Student: What are the two sequences?

Tutor: The target is a DUF427 domain-containing protein, possibly just one domain of it: MPKAIWNGAVLAESDRTVVVENNHYFPADTINKEYFTDSNTHTTCPWKGVASYYSIEVDGQINKDAAWYYPSTKEKAKNIEGYVAFWKGVKVEA

The starting binder is a nanobody, numbered sequentially rather than by an antibody scheme: QVQLVESGGGSVQAGGSLRLSCAASGRTSSIKSMAWFRQAPGKERENVAVIRLSDGSAYYAESVKGRFTISRDNAKNTVYLQMNSLKPEDTAVYYCAADRLSGWLLRYPNNADYWGQGTQVTVSS

Predicted starting complex, target first:
Amino acid sequence: MPKAIWNGAVLAESDRTVVVENNHYFPADTINKEYFTDSNTHTTCPWKGVASYYSIEVDGQINKDAAWYYPSTKEKAKNIEGYVAFWKGVKVEA
Amino acid sequence: QVQLVESGGGSVQAGGSLRLSCAASGRTSSIKSMAWFRQAPGKERENVAVIRLSDGSAYYAESVKGRFTISRDNAKNTVYLQMNSLKPEDTAVYYCAADRLSGWLLRYPNNADYWGQGTQVTVSS
């Protein structure tokens, strides 16, 4: 079962992840919201759409922009709309 | 810290329209998304729509797509639910909810940080 882990905390855990470009996208109902804060960072993918970001905070330490999601995907990425993926040292264990 | 007050509920015949309002007060700068839920007698509370306050992007439950529109007026700290082509199955208490995060977490009622008291909508045939 895929888990996203950072600084000793499980940020998400699900057997319903979708893998796109070697990133596990976790359904929004499977994140542990207590570790997340909003970010104003946005990036654009030509075929997925505009990504929004969360920062991760565990035990007072912050990993800025360590999670992303697509709130309104383009047509080919509808299967991950609203799903959350991780980078910047967040470990995803299968 | 944040109060949510719904208004605009009432009775209408099938095929009709209603517009609900949810006014937020208090520490409203902490709210990043808002949502409408509904609960029919004997049923679980279900999400109807979610709106991101920063850009107005919206998610809709399948049962209301094309008939309901969620919108916001950030100057008034208010969100609206325009309900068109109403059906008897839309009869419920409608609740406003708010969340400190912008994602689609408000699709799930356990993720709401704040709730309103609800407003009754009754659709008769």
């Amino acid at each position: 079962m895929p888990k996203a882990i950072w600084n000793g905390a499980v940020l998400a855990e699900s057997d319903r992840t979708v893998v796109v470009e070697n990133n596990h996208y976790f359904p929004a109902d499977t994140i542990n919201k207590e570790y997340f804060t909003d970010s104003n960072t946005h990036t654009t993918c030509p075929w997925k759409g505009v990504a929004s970001y969360y920062s991760i905070e565990v035990d007072g330490q912050i990993n800025k922009d360590a999670a992303w999601y697509y709130p309104s995907t383009k047509e080919k990425a509808k299967n991950i709309e609203g799903y959350v993926a991780f980078w910047k040292g967040v470990k995803v264990e299968a | 810290q944040v109060q949510l007050v719904e208004s605009g509920g009432g009775s209408v015949q099938a095929g009709g329209s209603l517009r609900l309002s949810c006014a937020a007060s208090g520490r409203t700068s902490s709210i990043k998304s808002m949502a409408w839920f509904r609960q029919a007698p004997g049923k679980e509370r279900e999400n109807v729509a979610v709106i991101r306050l920063s850009d107005g992007s919206a998610y809709y439950a399948e049962s209301v797509k094309g008939r309901f529109t969620i919108s916001r007026d950030n100057a008034k700290n208010t969100v609206y639910l325009q309900m068109n082509s109403l059906k008897p199955e839309d009869t419920a208490v409608y609740y406003c909810a708010a969340d400190r995060l912008s994602g689609w977490l408000l699709r799930y009622p356990n993720n709401a940080d704040y709730w309103g008291q609800g407003t009754q909508v009754t659709v008769s045939s």

All structures and binding effects here are computed, not measured.

Student: What is the site like?

Tutor: The target offers Lys33 on a helix, loop residues such as Ala28, Asp29, Phe36, Asp38 and Pro71, and nearby strands. The binder meets it mainly through its third binding loop, CDR3. Each trial alters the running best, initially the starting design.

Student: What does the binder's Trp104 to Glu do in CDR3?

Tutor: Predicted binding is reduced. Trp104 lies against the target's Pro71 and hydrogen bonds to its backbone, whereas the variant cannot be placed reliably. Glutamate probably lacks both the flat surface and the hydrogen bond donor that suit this spot.

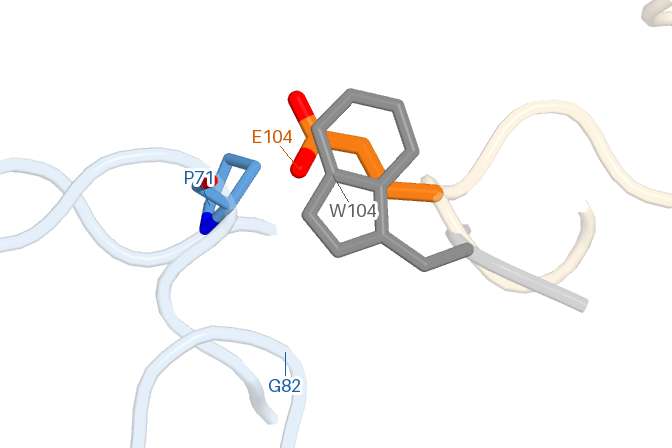
Trp104 to Glu near the target's Pro71 and Gly82, with the old side chain gray, the new one orange and target residues blue. The close-ups each come from a single predicted structure, whose polar contacts are dashed; some don't hold up in repeat predictions, and the text doesn't count them.

Student: And Leu101 to Arg with Tyr108 to Gly, both in CDR3?

Tutor: The modelled interaction gets much weaker. Leu101 rests against the target's Lys33, Phe36 and Thr37, and Tyr108 covers its Ala28 and Asp29. The variant's position is uncertain. Either a positive charge beside lysine or the missing ring could be responsible.

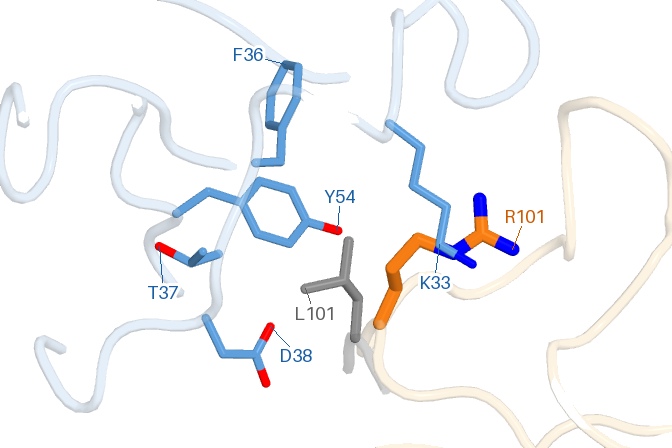
Leu101 to Arg, laid onto the earlier pose, near the target's Lys33, Phe36 and Thr37.

Student: What about Asp99 to Pro, at the start of CDR3?

Tutor: Predicted affinity is far lower, with no dependable binding arrangement. Asp99 forms a salt bridge with the target's Lys33. Proline removes that charge and restricts the backbone, so it may also distort the loop.

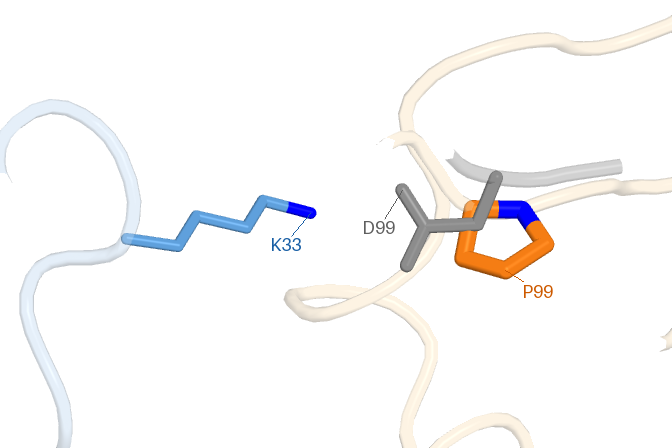
Asp99 to Pro beside the target's Lys33.

Student: How does Asp113 to Glu fare, at the loop's other end?

Tutor: It is predicted to be harmless, though no better. Glutamate keeps aspartate's salt bridge to the target's Lys33 and also leans against that lysine, while the binder's Leu101 and Leu105 lose touch with it. Either acid seems to serve, and Asp113 stays.

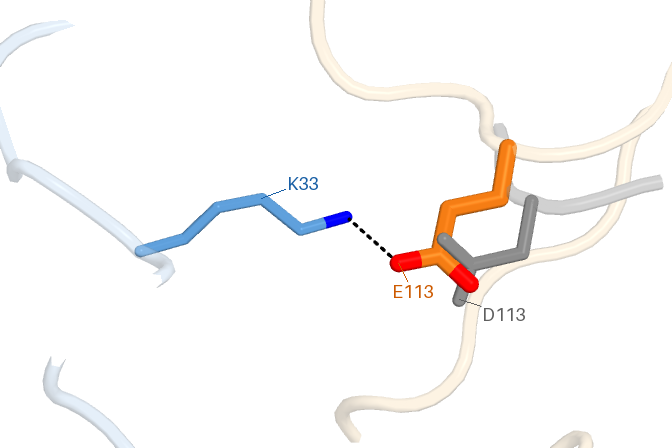
Asp113 to Glu beside the target's Lys33.

Student: What happens with Arg100 to Asp in CDR3?

Tutor: It scores below the running best in the predictions. Arg100 hydrogen bonds to the backbone of the target's Phe36, and the variant has no clear placement. Aspartate is short, cannot donate that bond and may be repelled by the target's nearby Glu34.

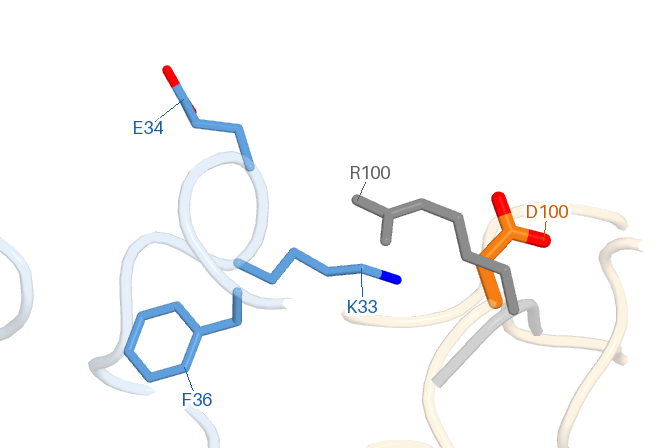
Arg100 to Asp near the target's Lys33, Glu34 and Phe36.

Student: And Leu101 to Arg together with Tyr108 to Arg?

Tutor: Predicted binding is greatly reduced, and the docking is uncertain. The leucine against the target's Phe36 and the ring over its Ala28 both give way to flexible, charged side chains. Arg101 is a suspect in both double replacements, but neither isolates it.

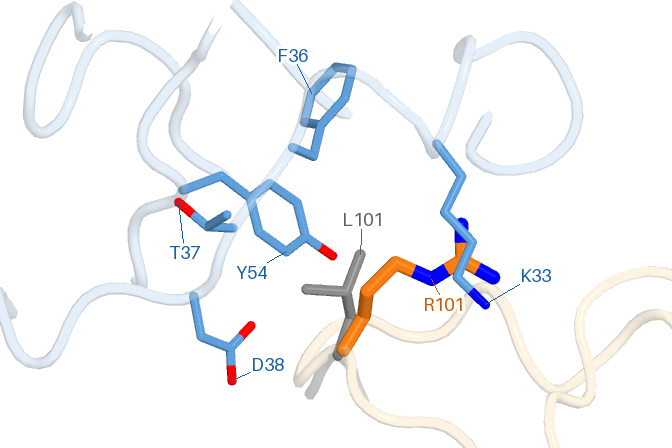
Leu101 to Arg, overlaid on the earlier pose, near the target's Lys33, Phe36 and Tyr54.

Student: What does Leu105 to Ile do, midway along CDR3?

Tutor: Predicted binding is essentially unchanged. Leucine touches the target's Ala28, Ile31 and Lys33; isoleucine loses Ile31, while the binder's Lys32 gains contact with the target's Asp38. Matching size and oiliness probably make the exchange tolerable. Leu105 stays.

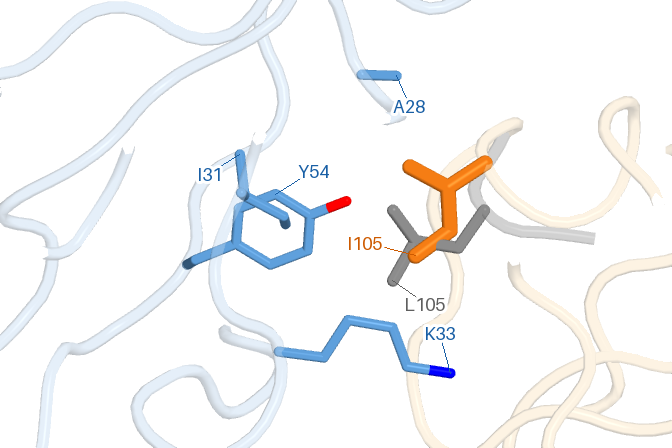
Leu105 to Ile near the target's Ala28, Ile31 and Lys33.

Student: How about Ser102 to Phe, in the same loop?

Tutor: The modelled interaction gets weaker. Ser102 hydrogen bonds to the target's Asp38 through both backbone and side chain. The variant has no trustworthy placement, but a bulky ring may crowd this close approach.

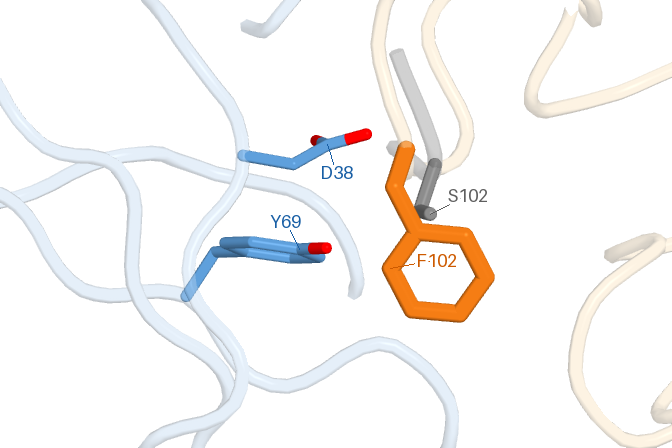
Ser102 to Phe near the target's Asp38 and Tyr69.

Student: And Asp113 to Trp?

Tutor: Predicted affinity is lower, and the binder's position becomes doubtful. Tryptophan cannot make the salt bridge to the target's Lys33. Since glutamate is tolerated, the cost plausibly comes from lost charge, added bulk or both.

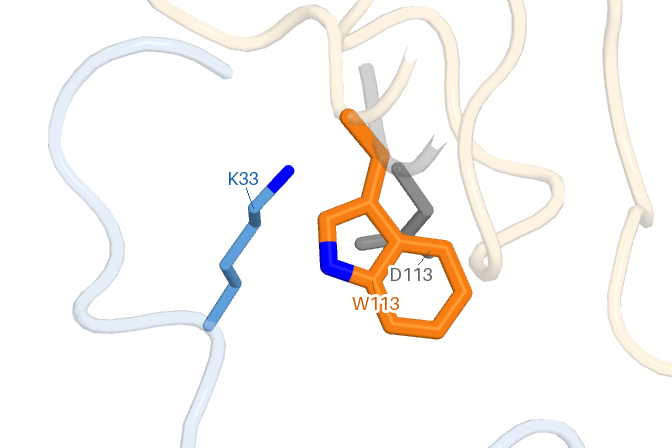
Asp113 to Trp beside the target's Lys33.

Student: What about Arg100 to Met?

Tutor: That is predicted to be harmful, with no settled binding mode. Methionine is long and neutral, so repulsion cannot explain both results here. Like aspartate, it lacks a side-chain donor for the backbone of the target's Phe36, which may be what matters.

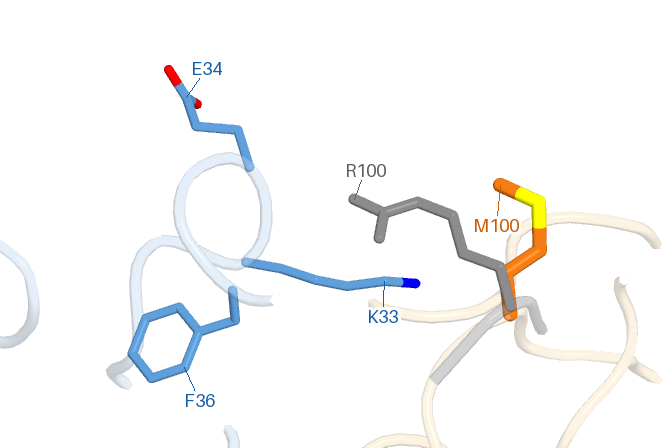
Arg100 to Met near the target's Lys33, Glu34 and Phe36.

Student: What does Asn111 to Trp do, late in CDR3?

Tutor: The modelled interaction gets much stronger, and this becomes the running best. Asn111 offers only a hydrogen bond from its backbone to the target's Lys33. Tryptophan keeps that, nestles among the target's Ile31, Lys33, Phe36 and Tyr54, and hydrogen bonds to the backbone of Ala28. It appears to fill a hydrophobic pocket with a polar rim.

The loop also resettles. The binder's Leu105 leaves the target's Ile31 and Lys33 for Tyr69 and Gly82, and Trp104 trades its hydrogen bond to Pro71 for one from its own backbone to Tyr69.

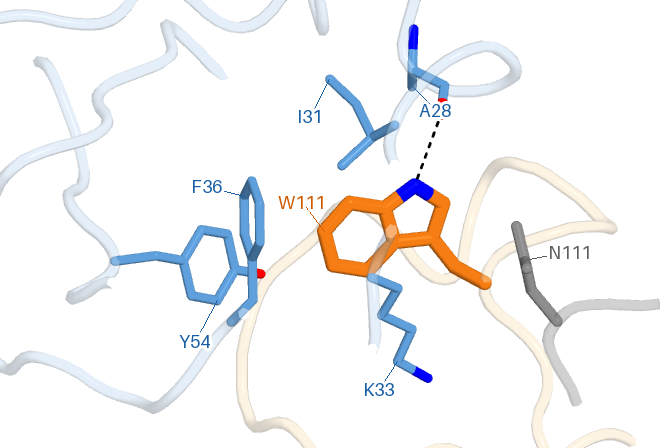
Asn111 to Trp among the target's Ala28, Ile31, Lys33, Phe36 and Tyr54.

Student: And its neighbours, Pro109 to Glu with Asn110 to Ser?

Tutor: Predicted binding is improved, and both are carried forward. Position 109 has no lasting contact before or after. Ser110 still touches the target's Asp29 but lacks asparagine's hydrogen bond to the Ala28 backbone. These contacts do not explain the gain; the loop may sit more comfortably, but neither replacement can be credited alone.

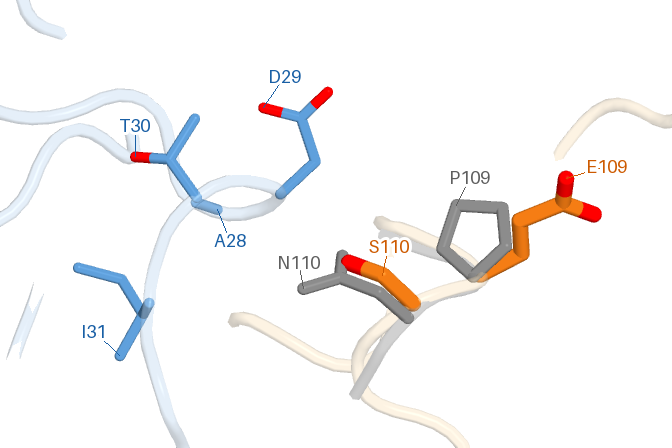
Pro109 to Glu and Asn110 to Ser near the target's Ala28, Asp29 and Ile31.

Student: How does Ser30 to Ile fare, in CDR1?

Tutor: Predicted affinity is about the same, so Ser30 stays. Neither side chain steadily reaches the target. A hydrogen bond appears between the binder's Ser102 backbone and the target's Tyr54, without evident benefit.

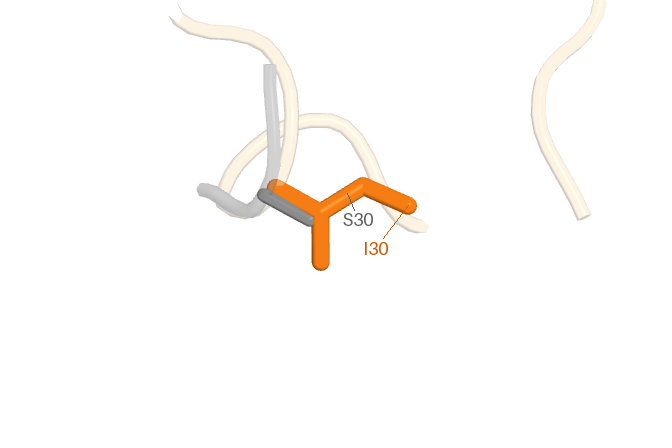
Ser30 to Ile, with no target residue close enough to draw.

Student: What about Arg52 to Gln, in CDR2?

Tutor: Predicted affinity is higher, making this the running best. Arg52 hydrogen bonds to the target's Ser52 in the starting design, but by now has no steady contact, and glutamine has none either. The Ser102 bond to the target's Tyr54 appears again, though it brings no gain with Ile30. The contacts leave this result unexplained.

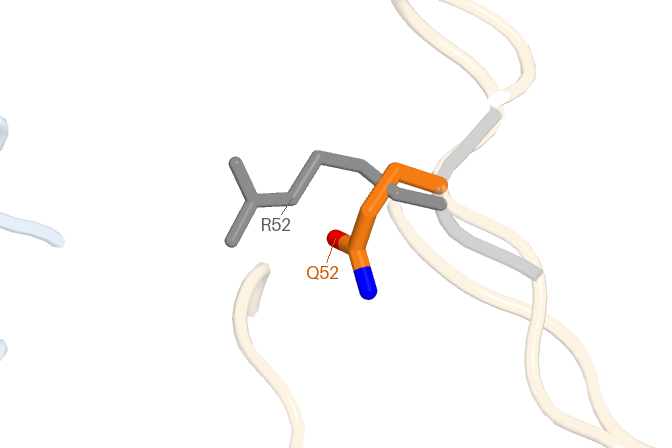
Arg52 to Gln, with no target residue near enough to show.

Student: And Lys32 to His in CDR1, with Tyr108 to Arg?

Tutor: The pair scores far below the running best in the predictions. Lys32 now forms a salt bridge with the target's Asp38, which the shorter, mostly neutral histidine only grazes. Arg108 gives up tyrosine's contact with the target's Ala28 and Gly82 for a hydrogen bond to the Glu81 backbone. The binder's Trp111 also loses its bond to Ala28. Either replacement could carry the cost.

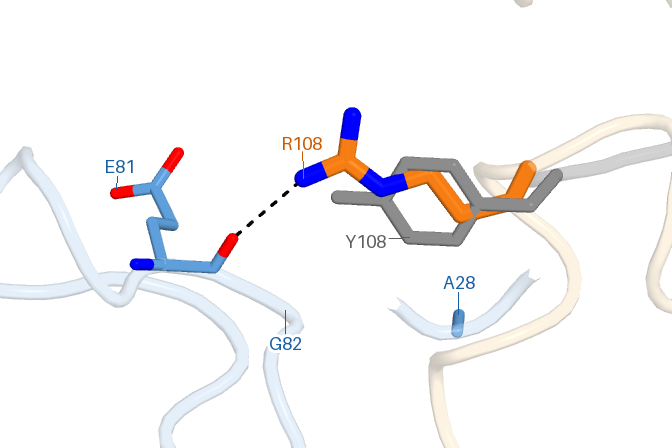
Tyr108 to Arg near the target's Ala28, Glu81 and Gly82.

Student: What happens with Ser102 to Ala plus Asp113 to Glu?

Tutor: Predicted binding is about unchanged, and neither is kept. Ala102 loses the side-chain bond to the target's Asp38 but retains its backbone bonds to Asp38 and Tyr54. Glu113 only brushes the target's Lys33, and the binder's Trp111 loses contact with Ala28. Set beside the phenylalanine result, this suggests that smallness matters more than a hydroxyl at 102. The salt bridge from 113 may also be dispensable in this design.

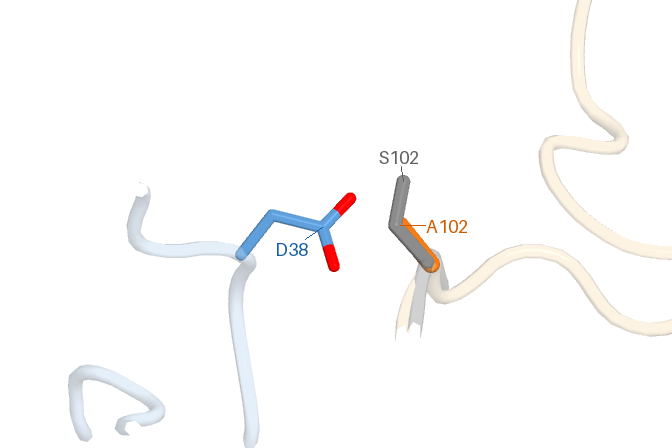
Ser102 to Ala beside the target's Asp38.

Student: What does Leu105 to Phe do?

Tutor: The modelled interaction gets far weaker. The ring keeps leucine's contacts with the target's Tyr69 and Gly82 and adds Ala28, Tyr54 and Val84. However, the binder loses the salt bridges from its Lys32 to Asp38 and its Arg107 to Glu81, along with Trp104's backbone bond to Tyr69. The larger side chain seems to wedge the loop out of position, so touching more need not help.

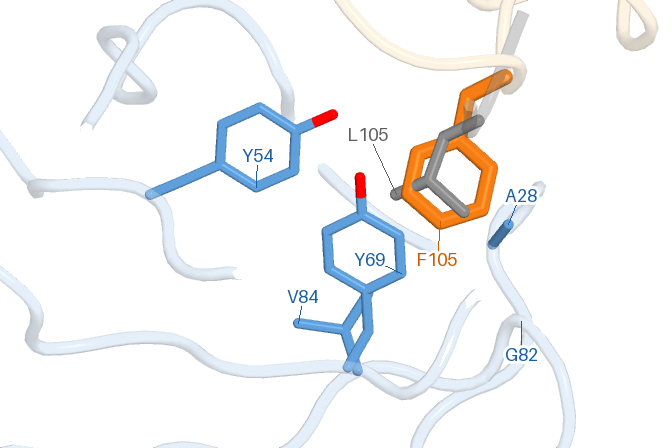
Leu105 to Phe among the target's Ala28, Tyr54, Tyr69, Gly82 and Val84.

Student: And Gly103 to Tyr, in CDR3?

Tutor: That is predicted to be very harmful. Glycine sits lightly against the target's Tyr54 and Tyr69. Tyrosine reaches to its His42 instead, and the salt bridge from the binder's Lys32 to Asp38 disappears. The loop probably needs glycine's small size or backbone freedom here.

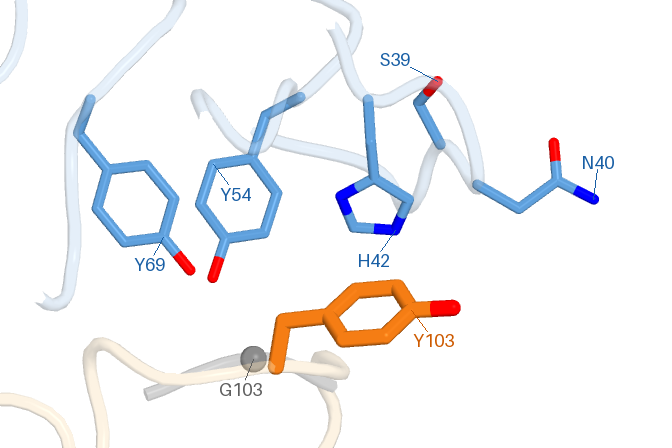
Gly103 to Tyr near the target's His42, Tyr54 and Tyr69.

Student: Which design is best overall?

Tutor: The one carrying Arg52 to Gln, Pro109 to Glu, Asn110 to Ser and Asn111 to Trp. Its predicted binding is greatly improved over the start, and its interface is modelled with confidence. Its sequence is: QVQLVESGGGSVQAGGSLRLSCAASGRTSSIKSMAWFRQAPGKERENVAVIQLSDGSAYYAESVKGRFTISRDNAKNTVYLQMNSLKPEDTAVYYCAADRLSGWLLRYESWADYWGQGTQVTVSS

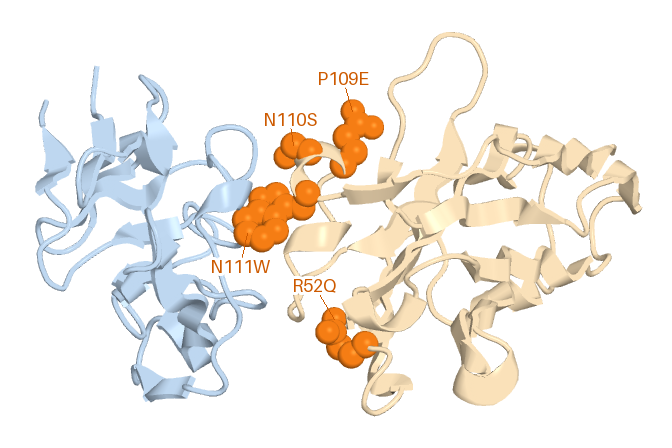
The final complex, with the target pale blue, the binder pale orange and side chains that differ from the start as orange spheres.

Student: So what does this target want from a binder?

Tutor: Above all, the predictions favor tryptophan at binder position 111, among the target's Ile31, Lys33, Phe36 and Tyr54. Around it they favor aliphatic side chains at 101 and 105 and aromatic ones at 104 and 108, although 101 and 108 are only changed in pairs.

The favored polar contacts come from Asp99 and, less strictly, an acid at 113 facing the target's Lys33, and from Arg100 reaching the target's backbone. The binder's Lys32 and Arg107 pair with the target's Asp38 and Glu81, though neither is tested alone. Gln52 and the Glu109 and Ser110 pair are favored for unclear reasons.

The predictions argue against bulky rings at 102, 103, 105 and 113, proline at 99, glutamate at 104 and losing the donor at 100. They reward added bulk where a pocket seems ready for it and the surrounding salt bridges survive.